# Fitting a helical minibinder to a TTHB210-like protein

The target, a bacterial TTHB210-like domain-containing protein: MSSRSFLTAAAAALALGLGAPAAQAAGASALKAPPAAPYKAVSSLVKLPDFIPGLGQLFVDPATLPAGPFLGYDHDGRLVNTTYMIPLALMKPDMHLNDLKVPAGAKVDHVDIMYNAGHPGVEEPHIHIVLWNVPAAQESRVAK

The starting binder, 64 residues long: SKEYLLEMKKEYEEYMKEYAADYKEELKEAKKEGDEEKIKQLKDNKLIVFLAYDLFMDQLDKQL

The target's site combined a hydrophobic rim from Leu45 to Leu55, a nonpolar patch around Leu65, Pro66, Phe70 and Met85, and a polar cluster of Asn116, His119, His126 and His128 beside the Val122 loop. The binder's second helix supplied most of the contacts, with its first helix alongside.

Every gain, loss and lack of effect described here is a computed estimate, and the structures too were modelled rather than measured. Each mutant was built from and compared with the incumbent, the best design up to that point. Substitutions always refer to the binder.

## The edges of the site

Tyr15Val left predicted binding about the same. On the binder's first helix, the tyrosine had rested against target Lys47, while valine found no lasting partner, suggesting that this contact was dispensable.

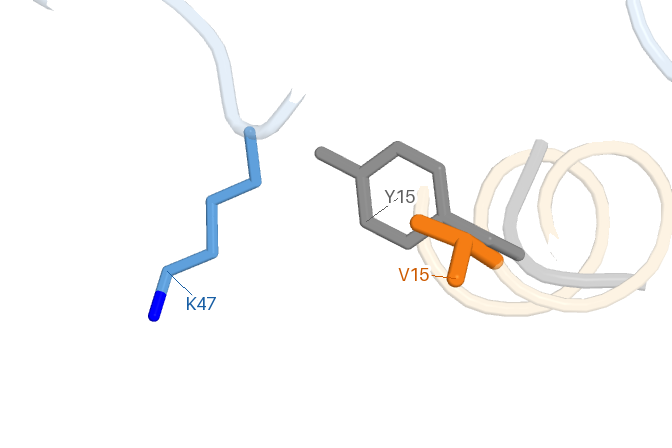
Tyr15Val beside target Lys47, with the old side chain in gray, the new one in orange and target residues in blue. Only one of the repeated predictions is pictured each time, with dashes for its possible hydrogen bonds; the text goes by what most predictions agree on, which may be fewer bonds.

Lys17Ala was predicted to be harmless. This first-helix lysine had only grazed target Pro120 and Gly121, so there was probably little to lose when alanine fell short of them.

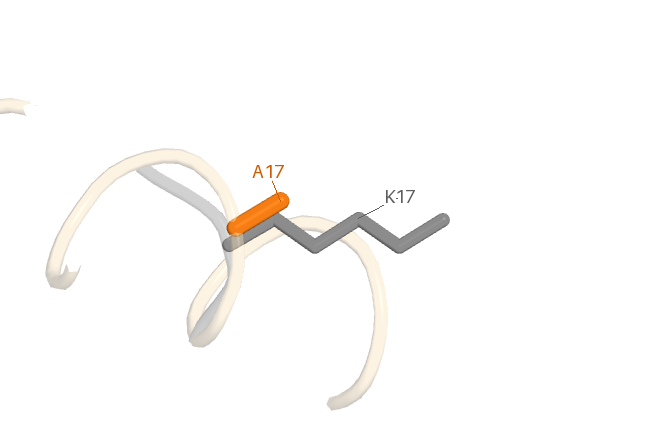
Lys17Ala, with the old binder overlaid on the new pose and no target residue near enough to draw.

## The hydrophobic rim and the Val122 loop

Ile48Leu + Phe50Asp made little difference to predicted binding. On the second helix, leucine kept isoleucine's contacts with target Leu45, Val46 and Leu65 and added Val42. Aspartate lay against target Val122 as phenylalanine had, a hint that an aromatic ring was optional there.

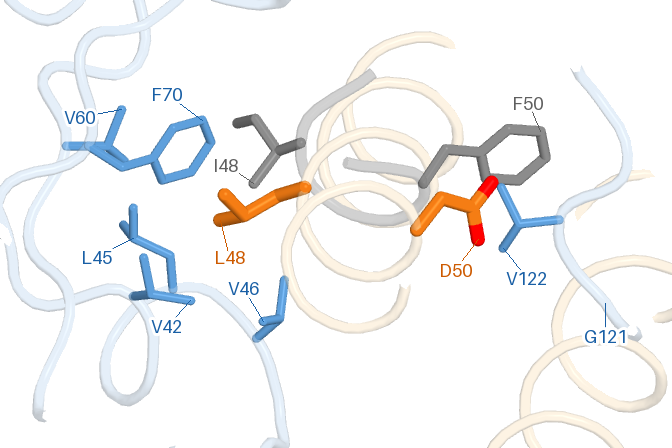
Ile48Leu + Phe50Asp among target residues including Val42, Leu45, Val46 and Val122.

The Asp54Val + Phe56Glu mutant was predicted to bind more weakly, and it could not be placed reliably on the target. Binder Asp54 had hydrogen-bonded to target His126, while binder Phe56 had covered target Leu48, Pro49 and Ile52. Removing a polar partner or bringing charge to the greasy rim could each have been costly.

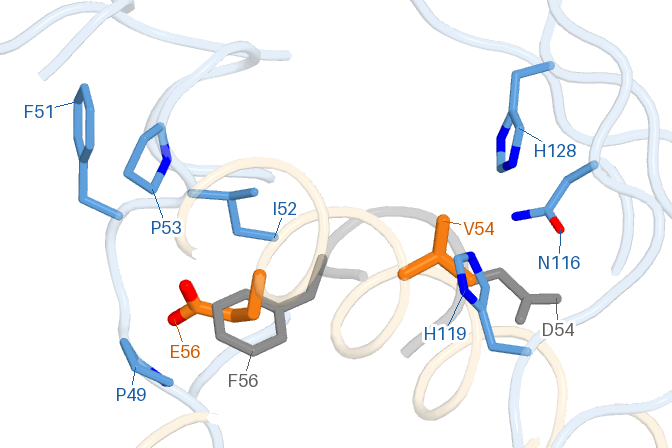
Asp54Val + Phe56Glu with target residues including Pro49, Ile52, His119 and His128.

With Phe56Val, predicted binding held steady. The smaller side chain still met target Ile52 but gave up Leu48 and Pro49. Apparently a modest hydrophobic group was enough at this part of the rim.

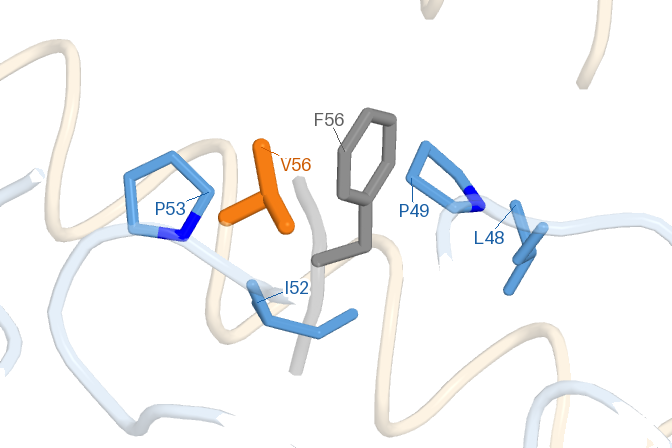
Phe56Val facing target Leu48, Pro49, Ile52 and Pro53.

Phe50Arg was predicted to be neutral. Arginine traded the ring's contact with target Val122 for Met85, Glu124 and His126, hydrogen-bonding to His126 and the Glu124 backbone. The cost of pulling a flexible, charged side chain out of water may have offset those additions.

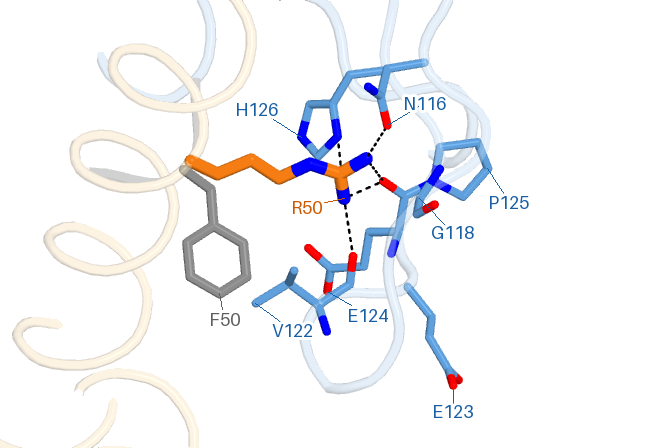
Phe50Arg near target Val122, Glu124 and His126, with the old binder superimposed on the new pose.

Predicted binding was also unchanged by Phe50Met. Methionine stayed on target Val122 and reached Met85, a reasonable nonpolar match that brought no evident advantage over the ring.

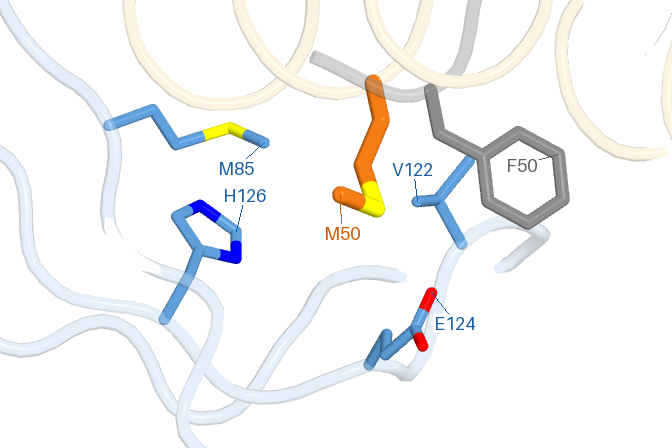
Phe50Met with target Met85, Val122, Glu124 and His126.

## Along the rim from Val46 to Leu55

The Gln59Val mutant was predicted to bind about as well as the incumbent. Late in the second helix, glutamine had stretched along target Ile52, Pro53, Gly54 and Leu55, whereas valine met only Gly54. The binder also repositioned, making new first-helix contacts with target His119 and Val122 that may have compensated.

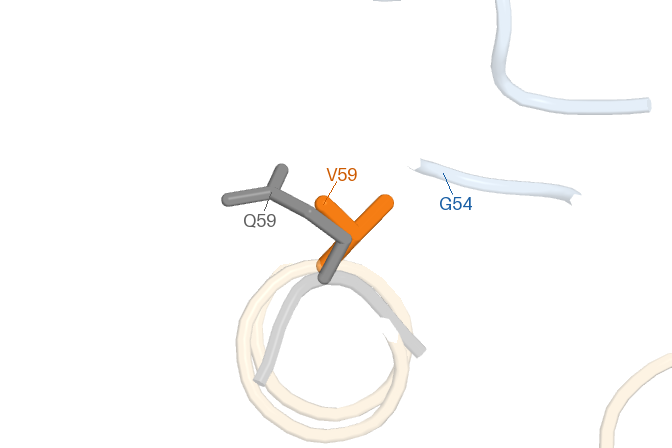
Gln59Val beside target Gly54, with the old binder overlaid on the new pose.

Lys46Ser + Val49Ile had no appreciable effect on predicted binding. Serine gave up the lysine's salt bridge to target Glu124 and only brushed Val122, while isoleucine kept valine's contact with target Val46 and added Leu48. The binder settled differently, and in that arrangement the salt bridge seemed unnecessary.

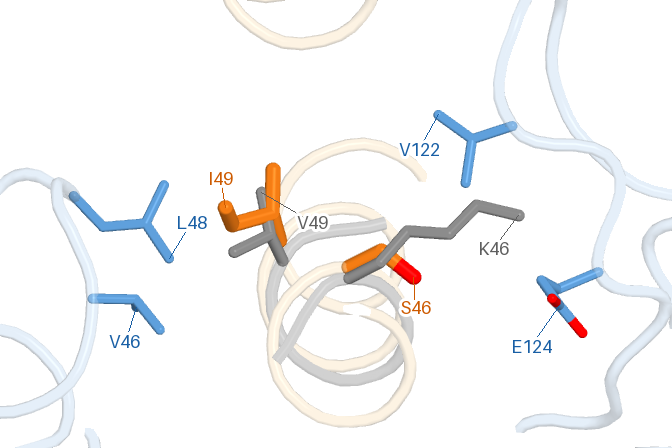
Lys46Ser + Val49Ile with target Val46, Leu48, Val122 and Glu124, the old binder superimposed on the new pose.

Gln59Ser made predicted binding stronger, and this mutant replaced the starting design as the incumbent. Serine covered less of the rim than glutamine, but it stayed against target Leu55 and hydrogen-bonded to the Pro53 backbone. Binder Asp54 also gained hydrogen bonds to target His119 and His128. Since valine had been neutral here, the benefit plausibly came from a well-placed hydroxyl more than from simply shortening the side chain.

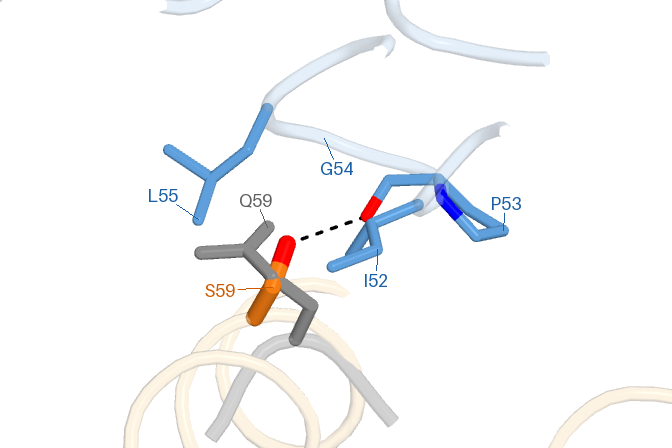
Gln59Ser alongside target Ile52, Pro53, Gly54 and Leu55.

## The periphery and the histidine cluster

Asp22Glu was predicted to be harmless, and it was not kept. Neither acid made sustained contact with the target from this first-helix position, consistent with the extra length changing little.

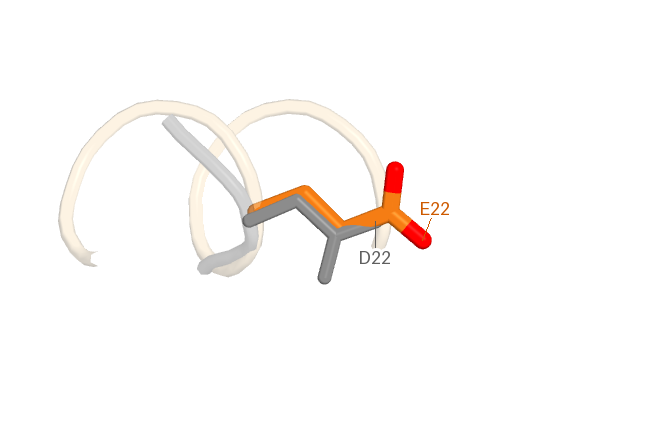
Asp22Glu, with no target residue close enough to show.

After Asp58Tyr, predicted binding remained similar. The second-helix aspartate had hydrogen-bonded to target Asn116, His119 and His128, whereas tyrosine leaned on Met114. The binder moved, and its Tyr15 found the backbone of target Lys47, so rearrangement may have made up for losing a convincing-looking polar network.

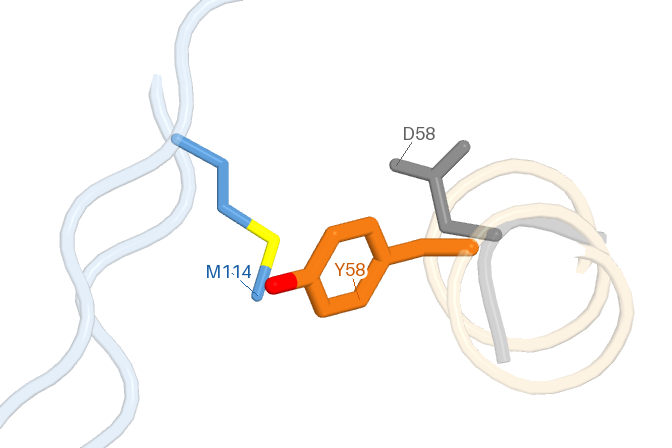
Asp58Tyr next to target Met114, with the old binder overlaid on the new pose.

## The two ends of the rim

The Gln63Leu mutant was predicted to bind much more tightly and became the incumbent, with Ser59 retained. Near the binder's C terminus, glutamine had touched target Pro53, and leucine lay across both Pro53 and Gly54. A proline ring next to a glycine offers a surface that a nonpolar side chain can cover closely. That burial probably explained the gain, which came even though binder Asp54 lost its hydrogen bonds to target His119 and His128.

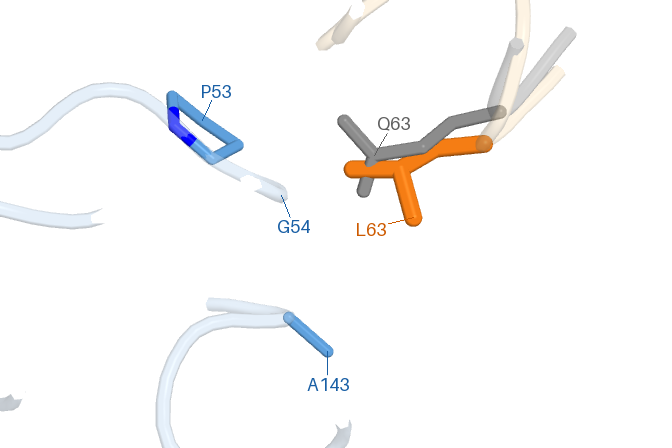
Gln63Leu with target Pro53, Gly54 and Ala143.

Asn45Tyr was predicted to be harmful. The second-helix asparagine had scarcely reached target Leu45, while tyrosine hydrogen-bonded to that residue's backbone and pressed against target Leu14 and Val46. These added contacts did not explain the loss.

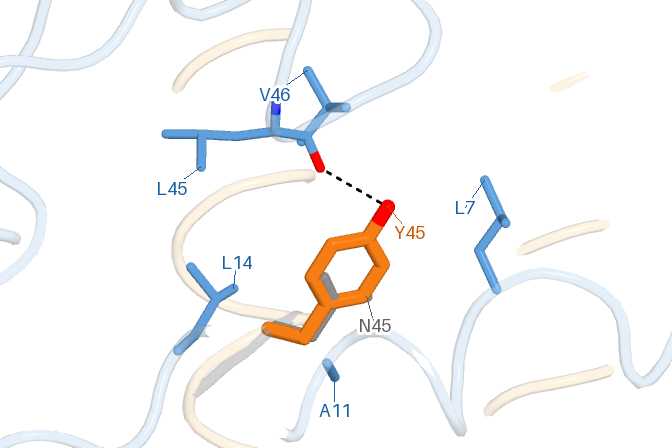
Asn45Tyr near target Leu14, Leu45 and Val46, with the old binder superimposed on the new pose.

## Between the rim and the histidines

Predicted binding was much weaker with Met57His + Ser59Ile, and no trustworthy bound arrangement emerged. Methionine had rested on target His119, and serine had bonded to the backbone of target Pro53. Isoleucine cannot make that side-chain bond, and histidine is more polar and less pliable than methionine. Either or both could have been responsible.

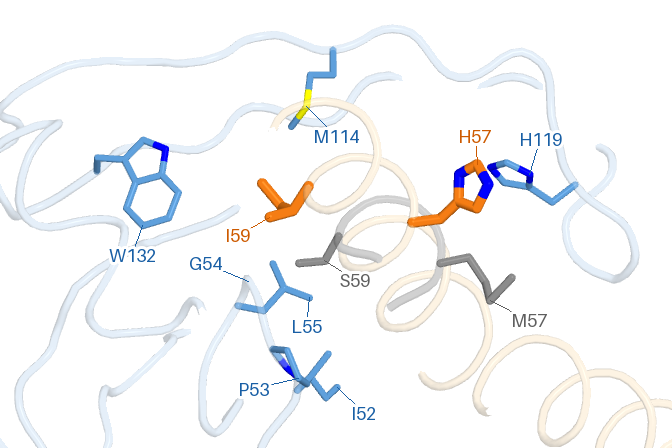
Met57His + Ser59Ile among target residues including Pro53, Gly54, Leu55 and His119.

Phe50Trp + Phe56Asp was predicted to be very harmful. Tryptophan extended beyond target Val122 to Met85, Pro87, Glu124 and His126, while aspartate kept only Ile52 of the phenylalanine's rim partners. Valine at binder position 56 had shed the same contacts harmlessly, which cast suspicion on the negative charge, although the bulky tryptophan could not be ruled out.

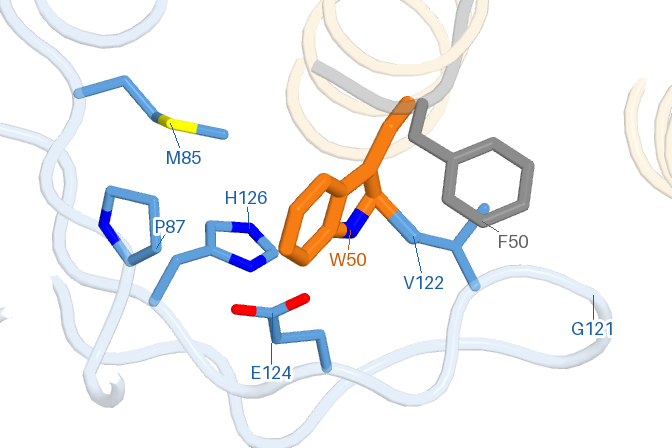
The Phe50Trp substitution with target Met85, Pro87, Gly121, Val122, Glu124 and His126.

Asp54Ala + Asp58Asn left predicted binding roughly where it was. Alanine touched target His126 without the former hydrogen bond, and asparagine stayed against target His128 but lost the bonds to Asn116, His119 and His128. The aspartates seemed to contribute little overall, perhaps because bonds to the target merely replaced bonds to water. This also made Phe56Glu the likelier culprit in Asp54Val + Phe56Glu, though valine and alanine need not behave alike.

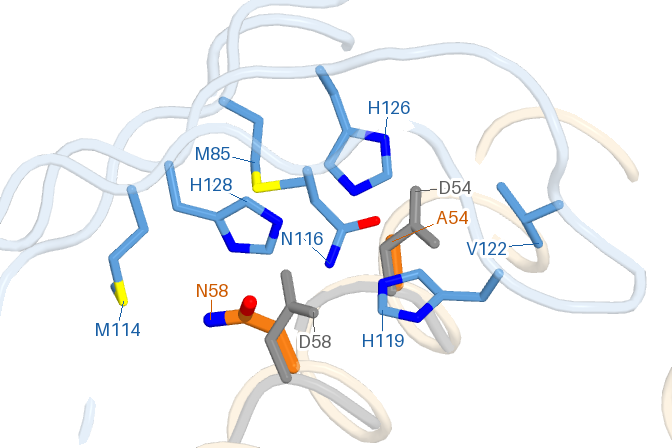
Asp54Ala + Asp58Asn facing target residues including Asn116, His119, His126 and His128.

Asp22Glu + Met57Phe was predicted to be helpful, and both substitutions joined the incumbent. Binder position 22 still had no regular partner, while phenylalanine kept methionine's contact with target His119 and added Val122. Nearby, binder Met16 met target Gly121 and Val122, and binder Tyr53 switched its hydrogen bond from the backbone of target Pro120 to that of Lys47. Asp22Glu alone had been neutral in an earlier incumbent, so the ring's fit against histidine and valine was the more probable cause.

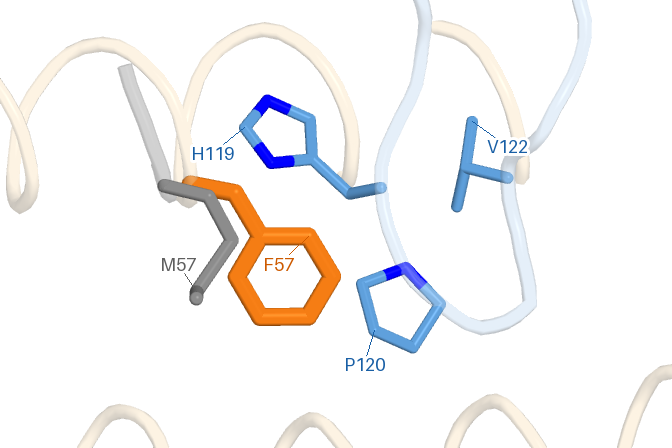
The Met57Phe substitution beside target His119, Pro120 and Val122.

Asn45Tyr, repeated on this incumbent, left predicted binding about the same and was not carried forward. Tyrosine again replaced a glancing contact with a hydrogen bond to the backbone of target Leu45 and lay against Val46, this time without the Leu14 contact. Whether that difference mattered was unclear, but the substitution's effect appeared to depend on its surroundings.

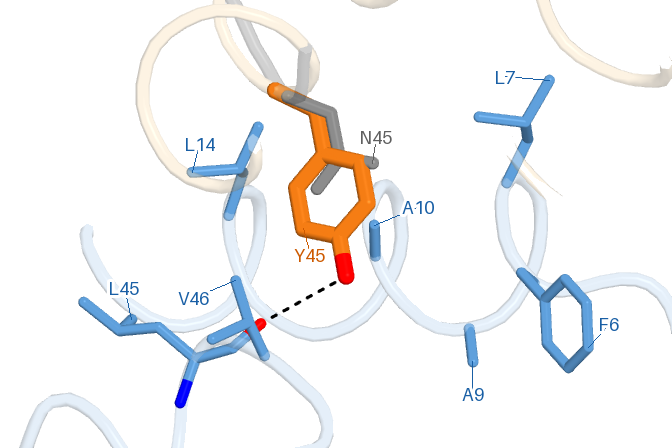
Asn45Tyr with target residues including Leu14, Leu45 and Val46, the old binder overlaid on the new pose.

## The whole interface

The best design carried Asp22Glu + Met57Phe + Gln59Ser + Gln63Leu. It was predicted to bind much more tightly than the starting binder, with a confidently modelled interface.

Its sequence: SKEYLLEMKKEYEEYMKEYAAEYKEELKEAKKEGDEEKIKQLKDNKLIVFLAYDLFFDSLDKLL

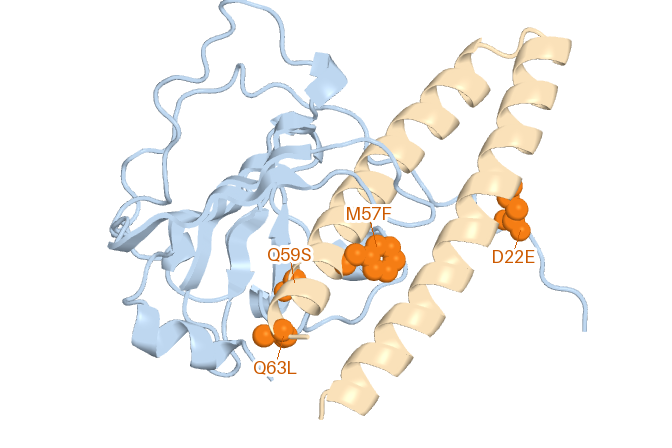
The final complex, with the target in pale blue, the binder in pale orange and the side chains that differ from the start as orange spheres.

The predictions favored close coverage of the target's Pro53 and Gly54 above all, with leucine at binder position 63 for nonpolar contact and serine at 59 for a backbone hydrogen bond. They also appeared to favor phenylalanine at 57, against target His119 and Val122. Binder Leu47, Ile48, Val49, Leu51 and Leu55 formed the hydrophobic middle of the modelled interface, although those leucines were never varied.

Binder position 56 was best kept hydrophobic, with either phenylalanine or valine. Position 50 accepted acidic, basic and nonpolar side chains, and the aspartates at 54 and 58 were replaceable despite their hydrogen bonds to the target's polar cluster.

The predictions argued against an acid at binder position 56 and against histidine at 57 combined with isoleucine at 59, though both warnings came from double mutants. Tyrosine at 45 was at best neutral. Extra contacts alone were a poor guide to predicted binding, which improved with a short polar side chain at the target's backbone and nonpolar ones over its loops.